Tuning a minibinder against a restriction endonuclease S subunit

The target was restriction endonuclease subunit S from Lactobacillaceae, or possibly a single domain of it, and the binder was a 69-residue miniprotein with three helices.

Target sequence: MTKYKLGDVLTIIMDYRGKTPKKLGLDWTEDKNDIVALSAKNLKNGELINLDKSHYGNSVLYNKWMKDGDISVGDILMTSEAPLGELFLVDKPIKAILSQRVFLLRPNDSIVLPWYLYFYMSSKNFQNRLNRRATGTTVIGIKQKELRNIEIELPSLSIQKNIVRKLVPIGKKIEINKEINANLA

Starting design: MTKEEMIEVLKILVKILQDQKISNKEAAEELIKELEEEIKENDDGLDEDEKKLAKAFLKELKEYFKEKQ

Modelled complex:
Amino acid sequence: MTKYKLGDVLTIIMDYRGKTPKKLGLDWTEDKNDIVALSAKNLKNGELINLDKSHYGNSVLYNKWMKDGDISVGDILMTSEAPLGELFLVDKPIKAILSQRVFLLRPNDSIVLPWYLYFYMSSKNFQNRLNRRATGTTVIGIKQKELRNIEIELPSLSIQKNIVRKLVPIGKKIEINKEINANLA
Amino acid sequence: MTKEEMIEVLKILVKILQDQKISNKEAAEELIKELEEEIKENDDGLDEDEKKLAKAFLKELKEYFKEKQ
């Protein structure tokens, strides 16, 4: 096990807190054929939900908003507040505007595999550490600086690869079962 | 993989699976079977204490998934 700060195992964090279309001289189009804006309400139980209730913007807004680049496969989205710590791993290509109260975390795959970091951050231990660094009186959240400073311990990439190889198929089977159960409800 | 790596993998898997409350029976049975085969393949490289520890981790996984049926 090697100790890291979370910020030191990431190549980029995207955090567009406080950005709005009006600050860019633009508006949402609200056309569902346009680009969805993801916010904290869209992340739950490892899935994207409530896309029908999201804002939508055109490509001009997207290009001005997403100044740090596109969302890539292997990126981890995390809610920064309301609630804090909901996670989504991008496992297939998606085009979206990263809106309010969502971090995008890009793992450095020379240090940590995206799926391994996703499982690590989903752990009770990590979630407790995340909440201890949270601030606020009414809505509890975390600032990017505090998120970067969370200490983590990672095994070698060889061990990470072995674990991911075993767990990813199990995680995919769990997602299928959740869809079946939701449809039956 | 080495015996040290196999034990480390088992420890990490137990912790992750317990924390994430994974309950898919078919996936759990496939994982348990794979882990049993890996322990058997490394049997000559493990001392008696290491075998006991590996079996204890595997037993813990089996009991966890049995309760989730």

The starting design laid its first two helices against a helical stretch of the target. From binder helix 1, E5 and E8 leaned on target I159, while V9, I12, L13 and I16 formed a hydrophobic stripe over target M1, P155, I159, N162, I163 and L167. In the binder loop that followed, D19 met target S123 and hydrogen-bonded to the backbone of K124, and I22 rested on target I174. Binder helix 2 placed A27 and L31 against target I170, gathered L31, E34 and L35 around target K166, and made salt bridges from E30 to target K173 and from E38 to target K166.

Every structure and binding effect described here came from evaluating computer models of the interface, and none was measured. Each mutant was built on the best design up to that point, called the working design, and was compared with it.

1. E34K left predicted binding essentially unchanged. The glutamate, in binder helix 2, had rested against target K166, whereas the lysine found no lasting partner. Elsewhere, binder N24 picked up a contact with target K173. Putting one positive charge near another might seem costly, but a long, flexible lysine can turn toward solvent, which may be why the reversal was tolerated. The starting design remained the working design.

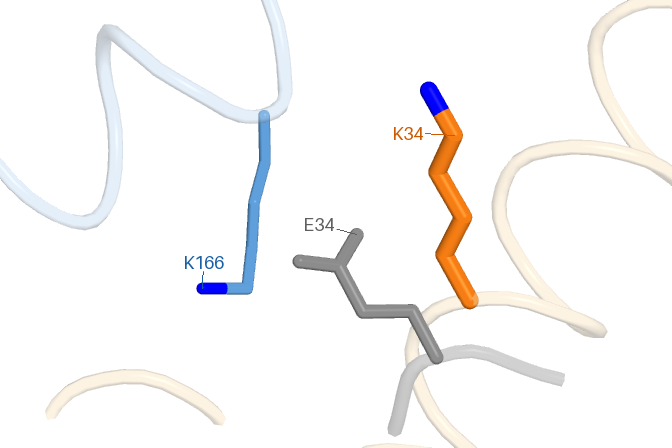
E34K near target K166, with the old side chain in gray, the new one in orange and target residues in blue. Here and below, any dashes link polar atoms that lie close in one sampled model; the description keeps to bonds found in a majority of the models.

2. L31N was predicted to weaken binding. In binder helix 2, the leucine had lain against target I170 and K166, a lysine whose long carbon stem can serve as a greasy surface. The mutant could not be placed on the target with confidence, so its contacts were unknown. Asparagine probably offered too little nonpolar surface for this spot, and its amide would be costly to bury without hydrogen-bond partners. The leucine stayed.

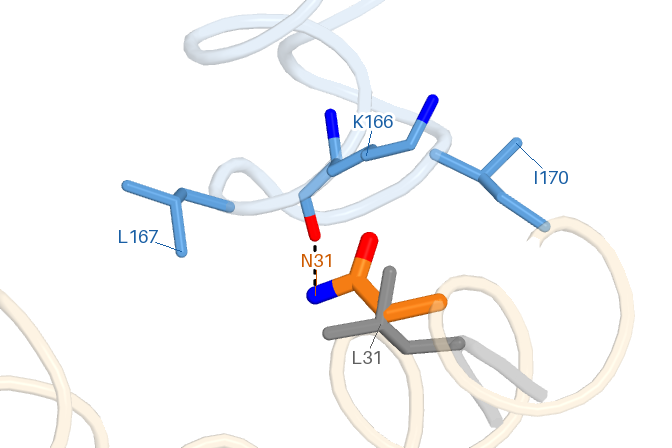
L31N with target K166, L167 and I170.

3. The pair E5S and E34D was disfavored by the calculation. Binder E5 had leaned on target I159 from helix 1, and binder E34 on target K166 from helix 2. No reliable model of the new complex emerged. Both replacements shorten the side chain and suit a helix less well than glutamate does, so lost reach or less stable helices could have been responsible. The cost could not be assigned to either mutation, and both were dropped.

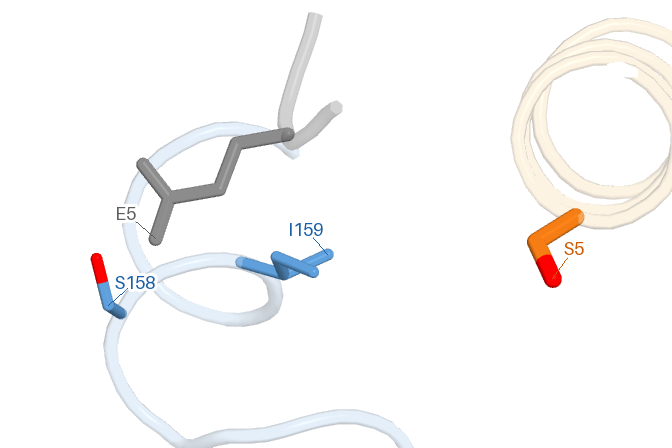
E5S near target S158 and I159, with the mutant laid onto the earlier design's pose.

4. With E8H, predicted binding was reduced. This glutamate in binder helix 1 had touched target I159, and the histidine mutant had no well-defined position on the target. Glutamate can lay its carbon stem on a hydrophobic residue while keeping its charge in water, and a stiff ring may have managed that less well, although the one known contact did little to explain the loss. E8 was retained.

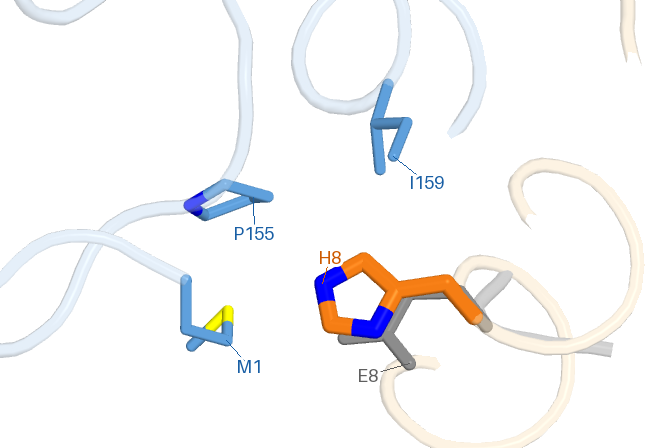
E8H beside target M1, P155 and I159.

5. A27E was predicted to destabilize the complex. The alanine, in binder helix 2, had sat against target I170 and K173. A glutamate might in principle have paired with that lysine, but the modelled placement was too uncertain to show any such bridge. Where alanine makes contact, the two proteins are usually very close, so a larger, charged group probably crowded target I170. The working design kept its alanine.

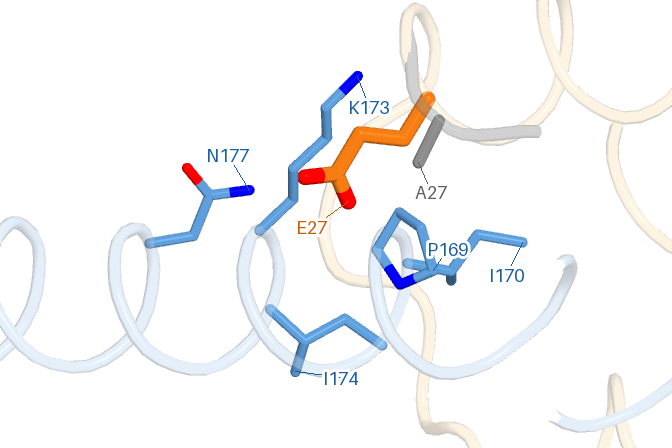
A27E laid onto the earlier design's pose, facing target P169, I170, K173, I174 and N177.

6. The calculation disfavored I16K. The isoleucine, part of the hydrophobic stripe on binder helix 1, had been in contact with target L167, and the lysine version did not settle into a trustworthy pose. The likely trouble was a charge pushed toward a nonpolar patch, where it would have to shed water with little in return. The mutation was discarded.

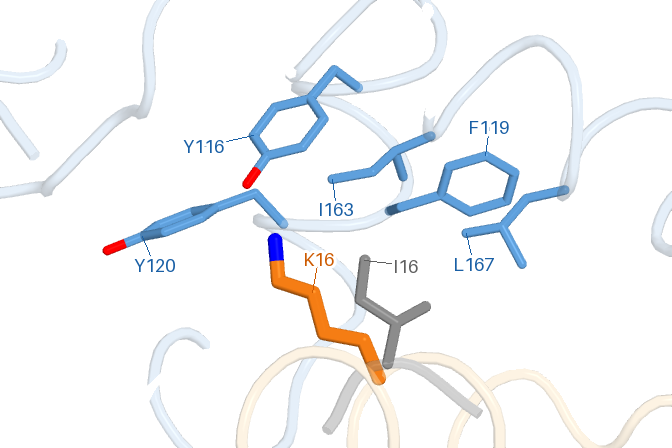
I16K laid onto the earlier design's pose, among target Y116, F119, Y120, I163 and L167.

7. L31Y reduced predicted binding. In place of the binder leucine that had met target K166 and I170, it put a broad, rigid ring tipped with a hydroxyl, and the resulting arrangement of the two proteins was uncertain. Taken together with L31N, this suggested that the site cared about shape as well as greasiness: asparagine was probably too polar and tyrosine too bulky. Leucine again stayed.

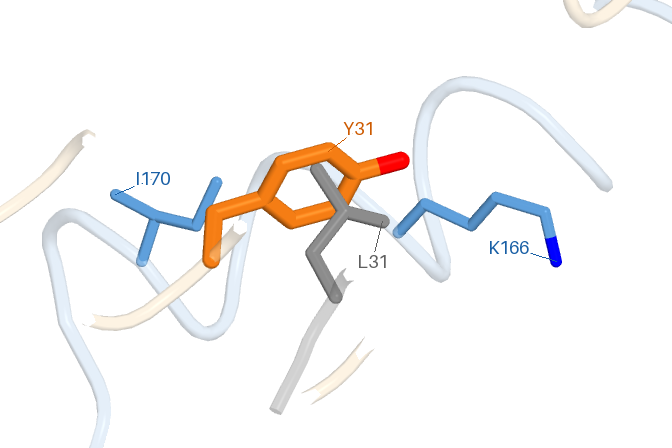
L31Y against target K166 and I170.

8. I12R was predicted to weaken binding by a large margin. From binder helix 1, the isoleucine had touched three nonpolar target residues, M1, P155 and I163. The arginine mutant gave no dependable complex. A long side chain ending in a strongly hydrated positive charge was presumably a poor match for that hydrophobic cluster in both size and chemistry, and it was not kept.

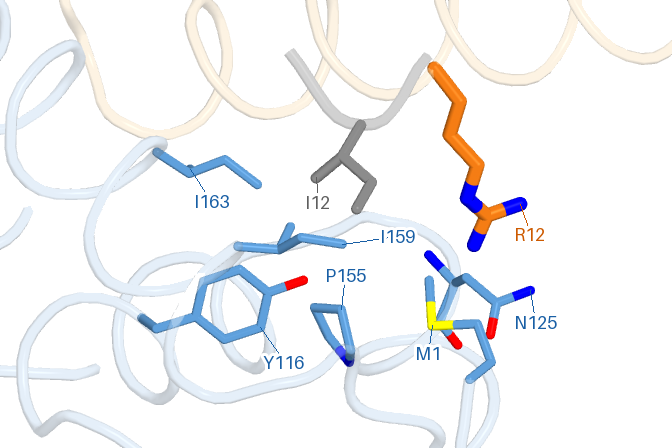
I12R laid onto the earlier design's pose, surrounded by target M1, Y116, P155, I159 and I163.

9. I12H was disfavored by the calculation, though less severely than the arginine. The binder isoleucine's fit against target M1, P155 and I163 again gave way to an uncertain pose. Histidine is smaller than arginine and mostly uncharged, which may have softened the penalty, but its flat ring is still polar. Both results pointed to a preference for an aliphatic side chain here, and the working design was still the starting sequence.

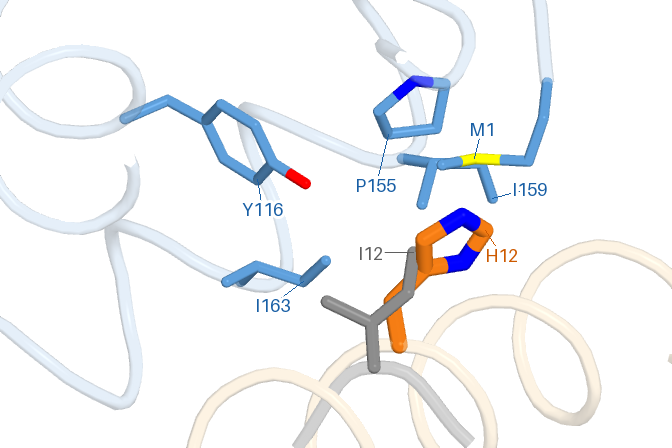
I12H with target M1, Y116, P155, I159 and I163.

10. N24H was predicted to strengthen binding. The asparagine, in the binder loop between helices 1 and 2, had only grazed target K173, I174 and N177, while the histidine settled against K173 and I174. Its ring probably offered a broader face to the lysine stem and the isoleucine. The rest of the interface shifted too: binder I12 gained target Y116 and binder I16 gained target F119, while binder E30 lost its salt bridge to target K173 and binder L31 lost touch with target I170. The benefit may therefore have come partly from a reseating of the whole binder. This mutant became the working design.

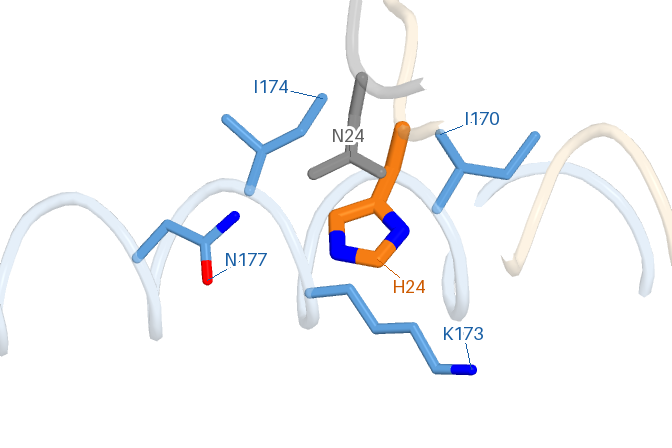
N24H alongside target I170, K173, I174 and N177.

11. I22R was predicted to destabilize the complex severely. In the working design, this binder loop isoleucine had come to rest on target I170. With arginine there, no convincing placement was found. A bulky positive group probably sat badly against a hydrophobic residue on a target helix that already carried several lysines. The working design kept N24H as its only mutation.

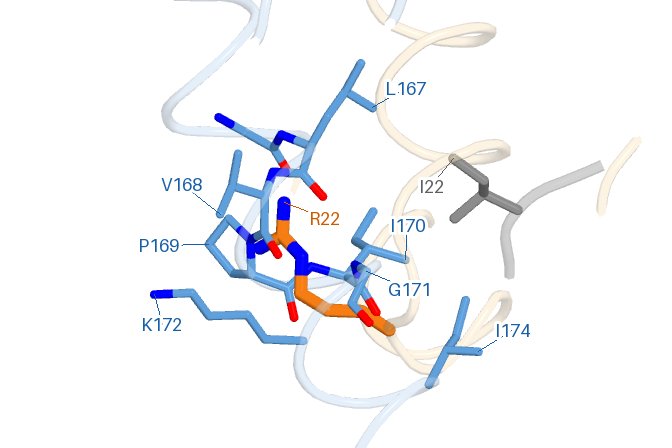
I22R laid onto the earlier design's pose, near the target stretch from K166 to I174, including I170.

12. D19G greatly improved predicted binding. By this stage the binder loop aspartate made only glancing contact with target S123 and K124, and the glycine merely brushed K124. Three contacts disappeared elsewhere: the hydrogen bond from binder E5 to target S158, binder L13 against target K166, and binder I22 against target I170. The contacts thus did not explain the gain. Glycine can adopt backbone angles that other residues find strained, so it may have eased the turn out of helix 1, or simply removed a charge that had no good partner. D19G joined N24H in the working design.

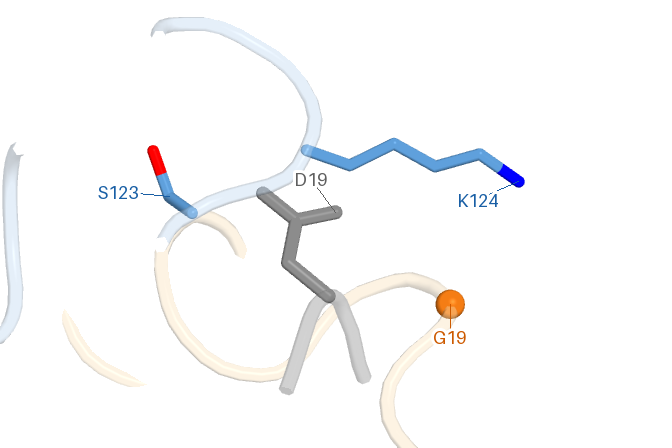
D19G next to target S123 and K124.

13. The pair I22V and Y64I was favored by the calculation. In the binder loop, I22 had just skimmed target I170, and the smaller valine made no persistent contact. Position 64, in binder helix 3, had no stable contact with the target as either tyrosine or isoleucine. Binder H24 also lost a hydrogen bond to target N177, so nothing at the interface accounted for the improvement. A change in the binder's own packing was one possibility, but neither mutation could be credited alone. Both were carried into the working design.

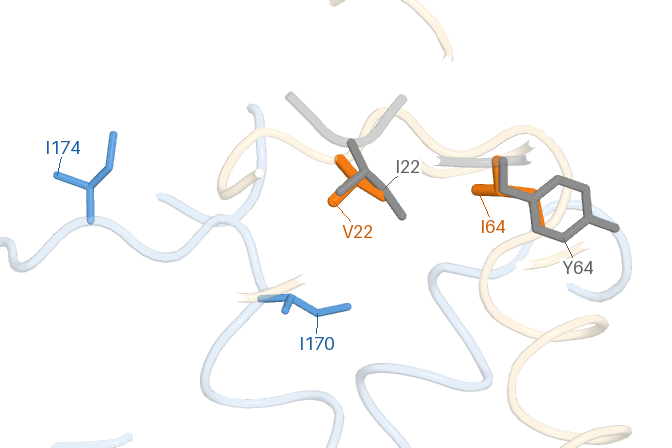
The I22V and Y64I mutant, shown with target I170 and I174.

14. Q20M made no appreciable difference to predicted binding. The glutamine, in the binder loop, had hydrogen-bonded to the backbone of target S122. Methionine gave up that bond and nestled against target S122 and S123, while binder I16 gained a contact with target Y116. The added packing seemed to roughly repay the lost polar interaction, and the working design kept its glutamine.

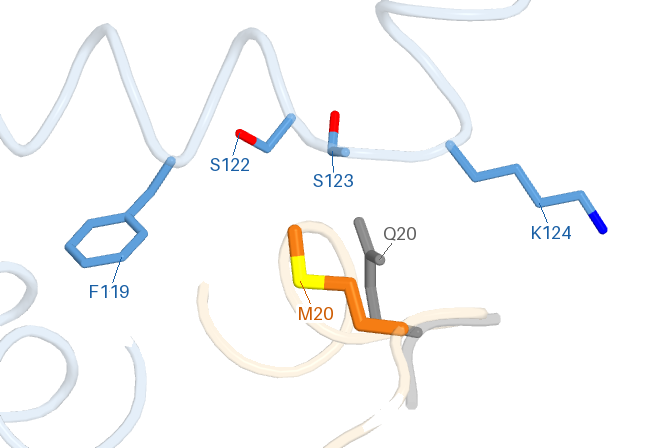
Q20M near target F119, S122, S123 and K124.

15. With K15L and K55N together, predicted binding stayed about the same. In binder helix 1, K15 had lightly touched target S123, and the leucine was similarly loose against target S123 and N125. Position 55, in binder helix 3, had no regular target partner before or after. New contacts did appear in the binder loop: Q20 met target I174 and hydrogen-bonded to the backbone of I176, and K21 formed a backbone-to-backbone hydrogen bond with target E175. These suggested a shifted arrangement, but they brought no net gain, and neither mutation was adopted.

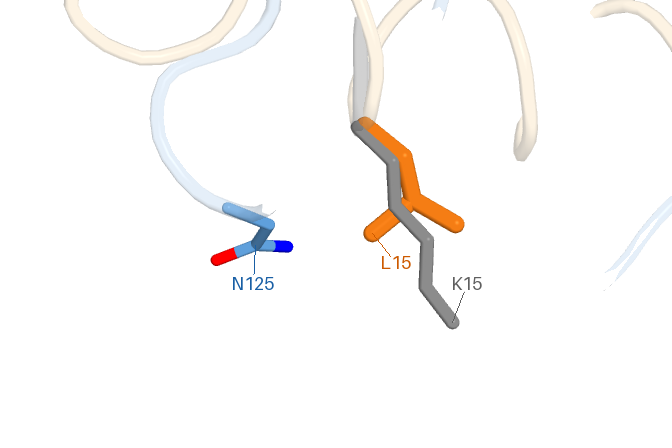
K15L beside target N125.

The best design overall came from mutant 13 and carried D19G, I22V, N24H and Y64I. Its predicted binding was far better than that of the starting design, and its interface was modelled with confidence.

Final design: MTKEEMIEVLKILVKILQGQKVSHKEAAEELIKELEEEIKENDDGLDEDEKKLAKAFLKELKEIFKEKQ

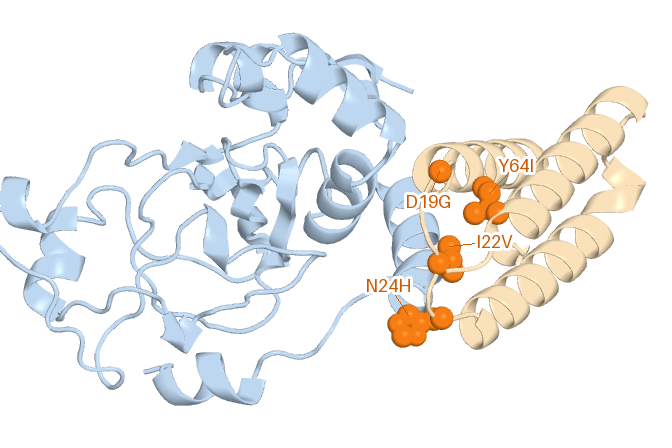
The whole final complex, with the target in pale blue, the binder in pale orange and the side chains that differ from the start as orange spheres.

For this target, the predictions favored an aliphatic stripe on binder helix 1. In the final model, binder I12 sat against target M1, Y116, P155 and I163, and binder I16 against target F119 and L167, and the charged or polar replacements tried at these two positions were all disfavored. Binder V9, L13 and L17 completed the stripe along target I159, I163 and L167, though they were never varied. At its edge, glutamate was preferred to histidine at binder position 8.

On binder helix 2, the predictions favored a small alanine at position 27, close to target P169 and I170, and a leucine at position 31 against target K166, which binder L35 also touched. Binder E38 formed a salt bridge with target K166, and binder E34 with both R165 and K166, although position 34 had tolerated lysine in the starting design.

In the binder loop, the calculations favored glycine at position 19 and histidine at 24, which ended up against target I170. Position 20 accepted either glutamine or methionine near target S122, and valine at 22 was favored in company with isoleucine at 64. What the predictions most consistently advised against was charge facing the target's hydrophobic surface, at binder positions 12, 16, 22 and 27, and above all arginine at 12 or 22.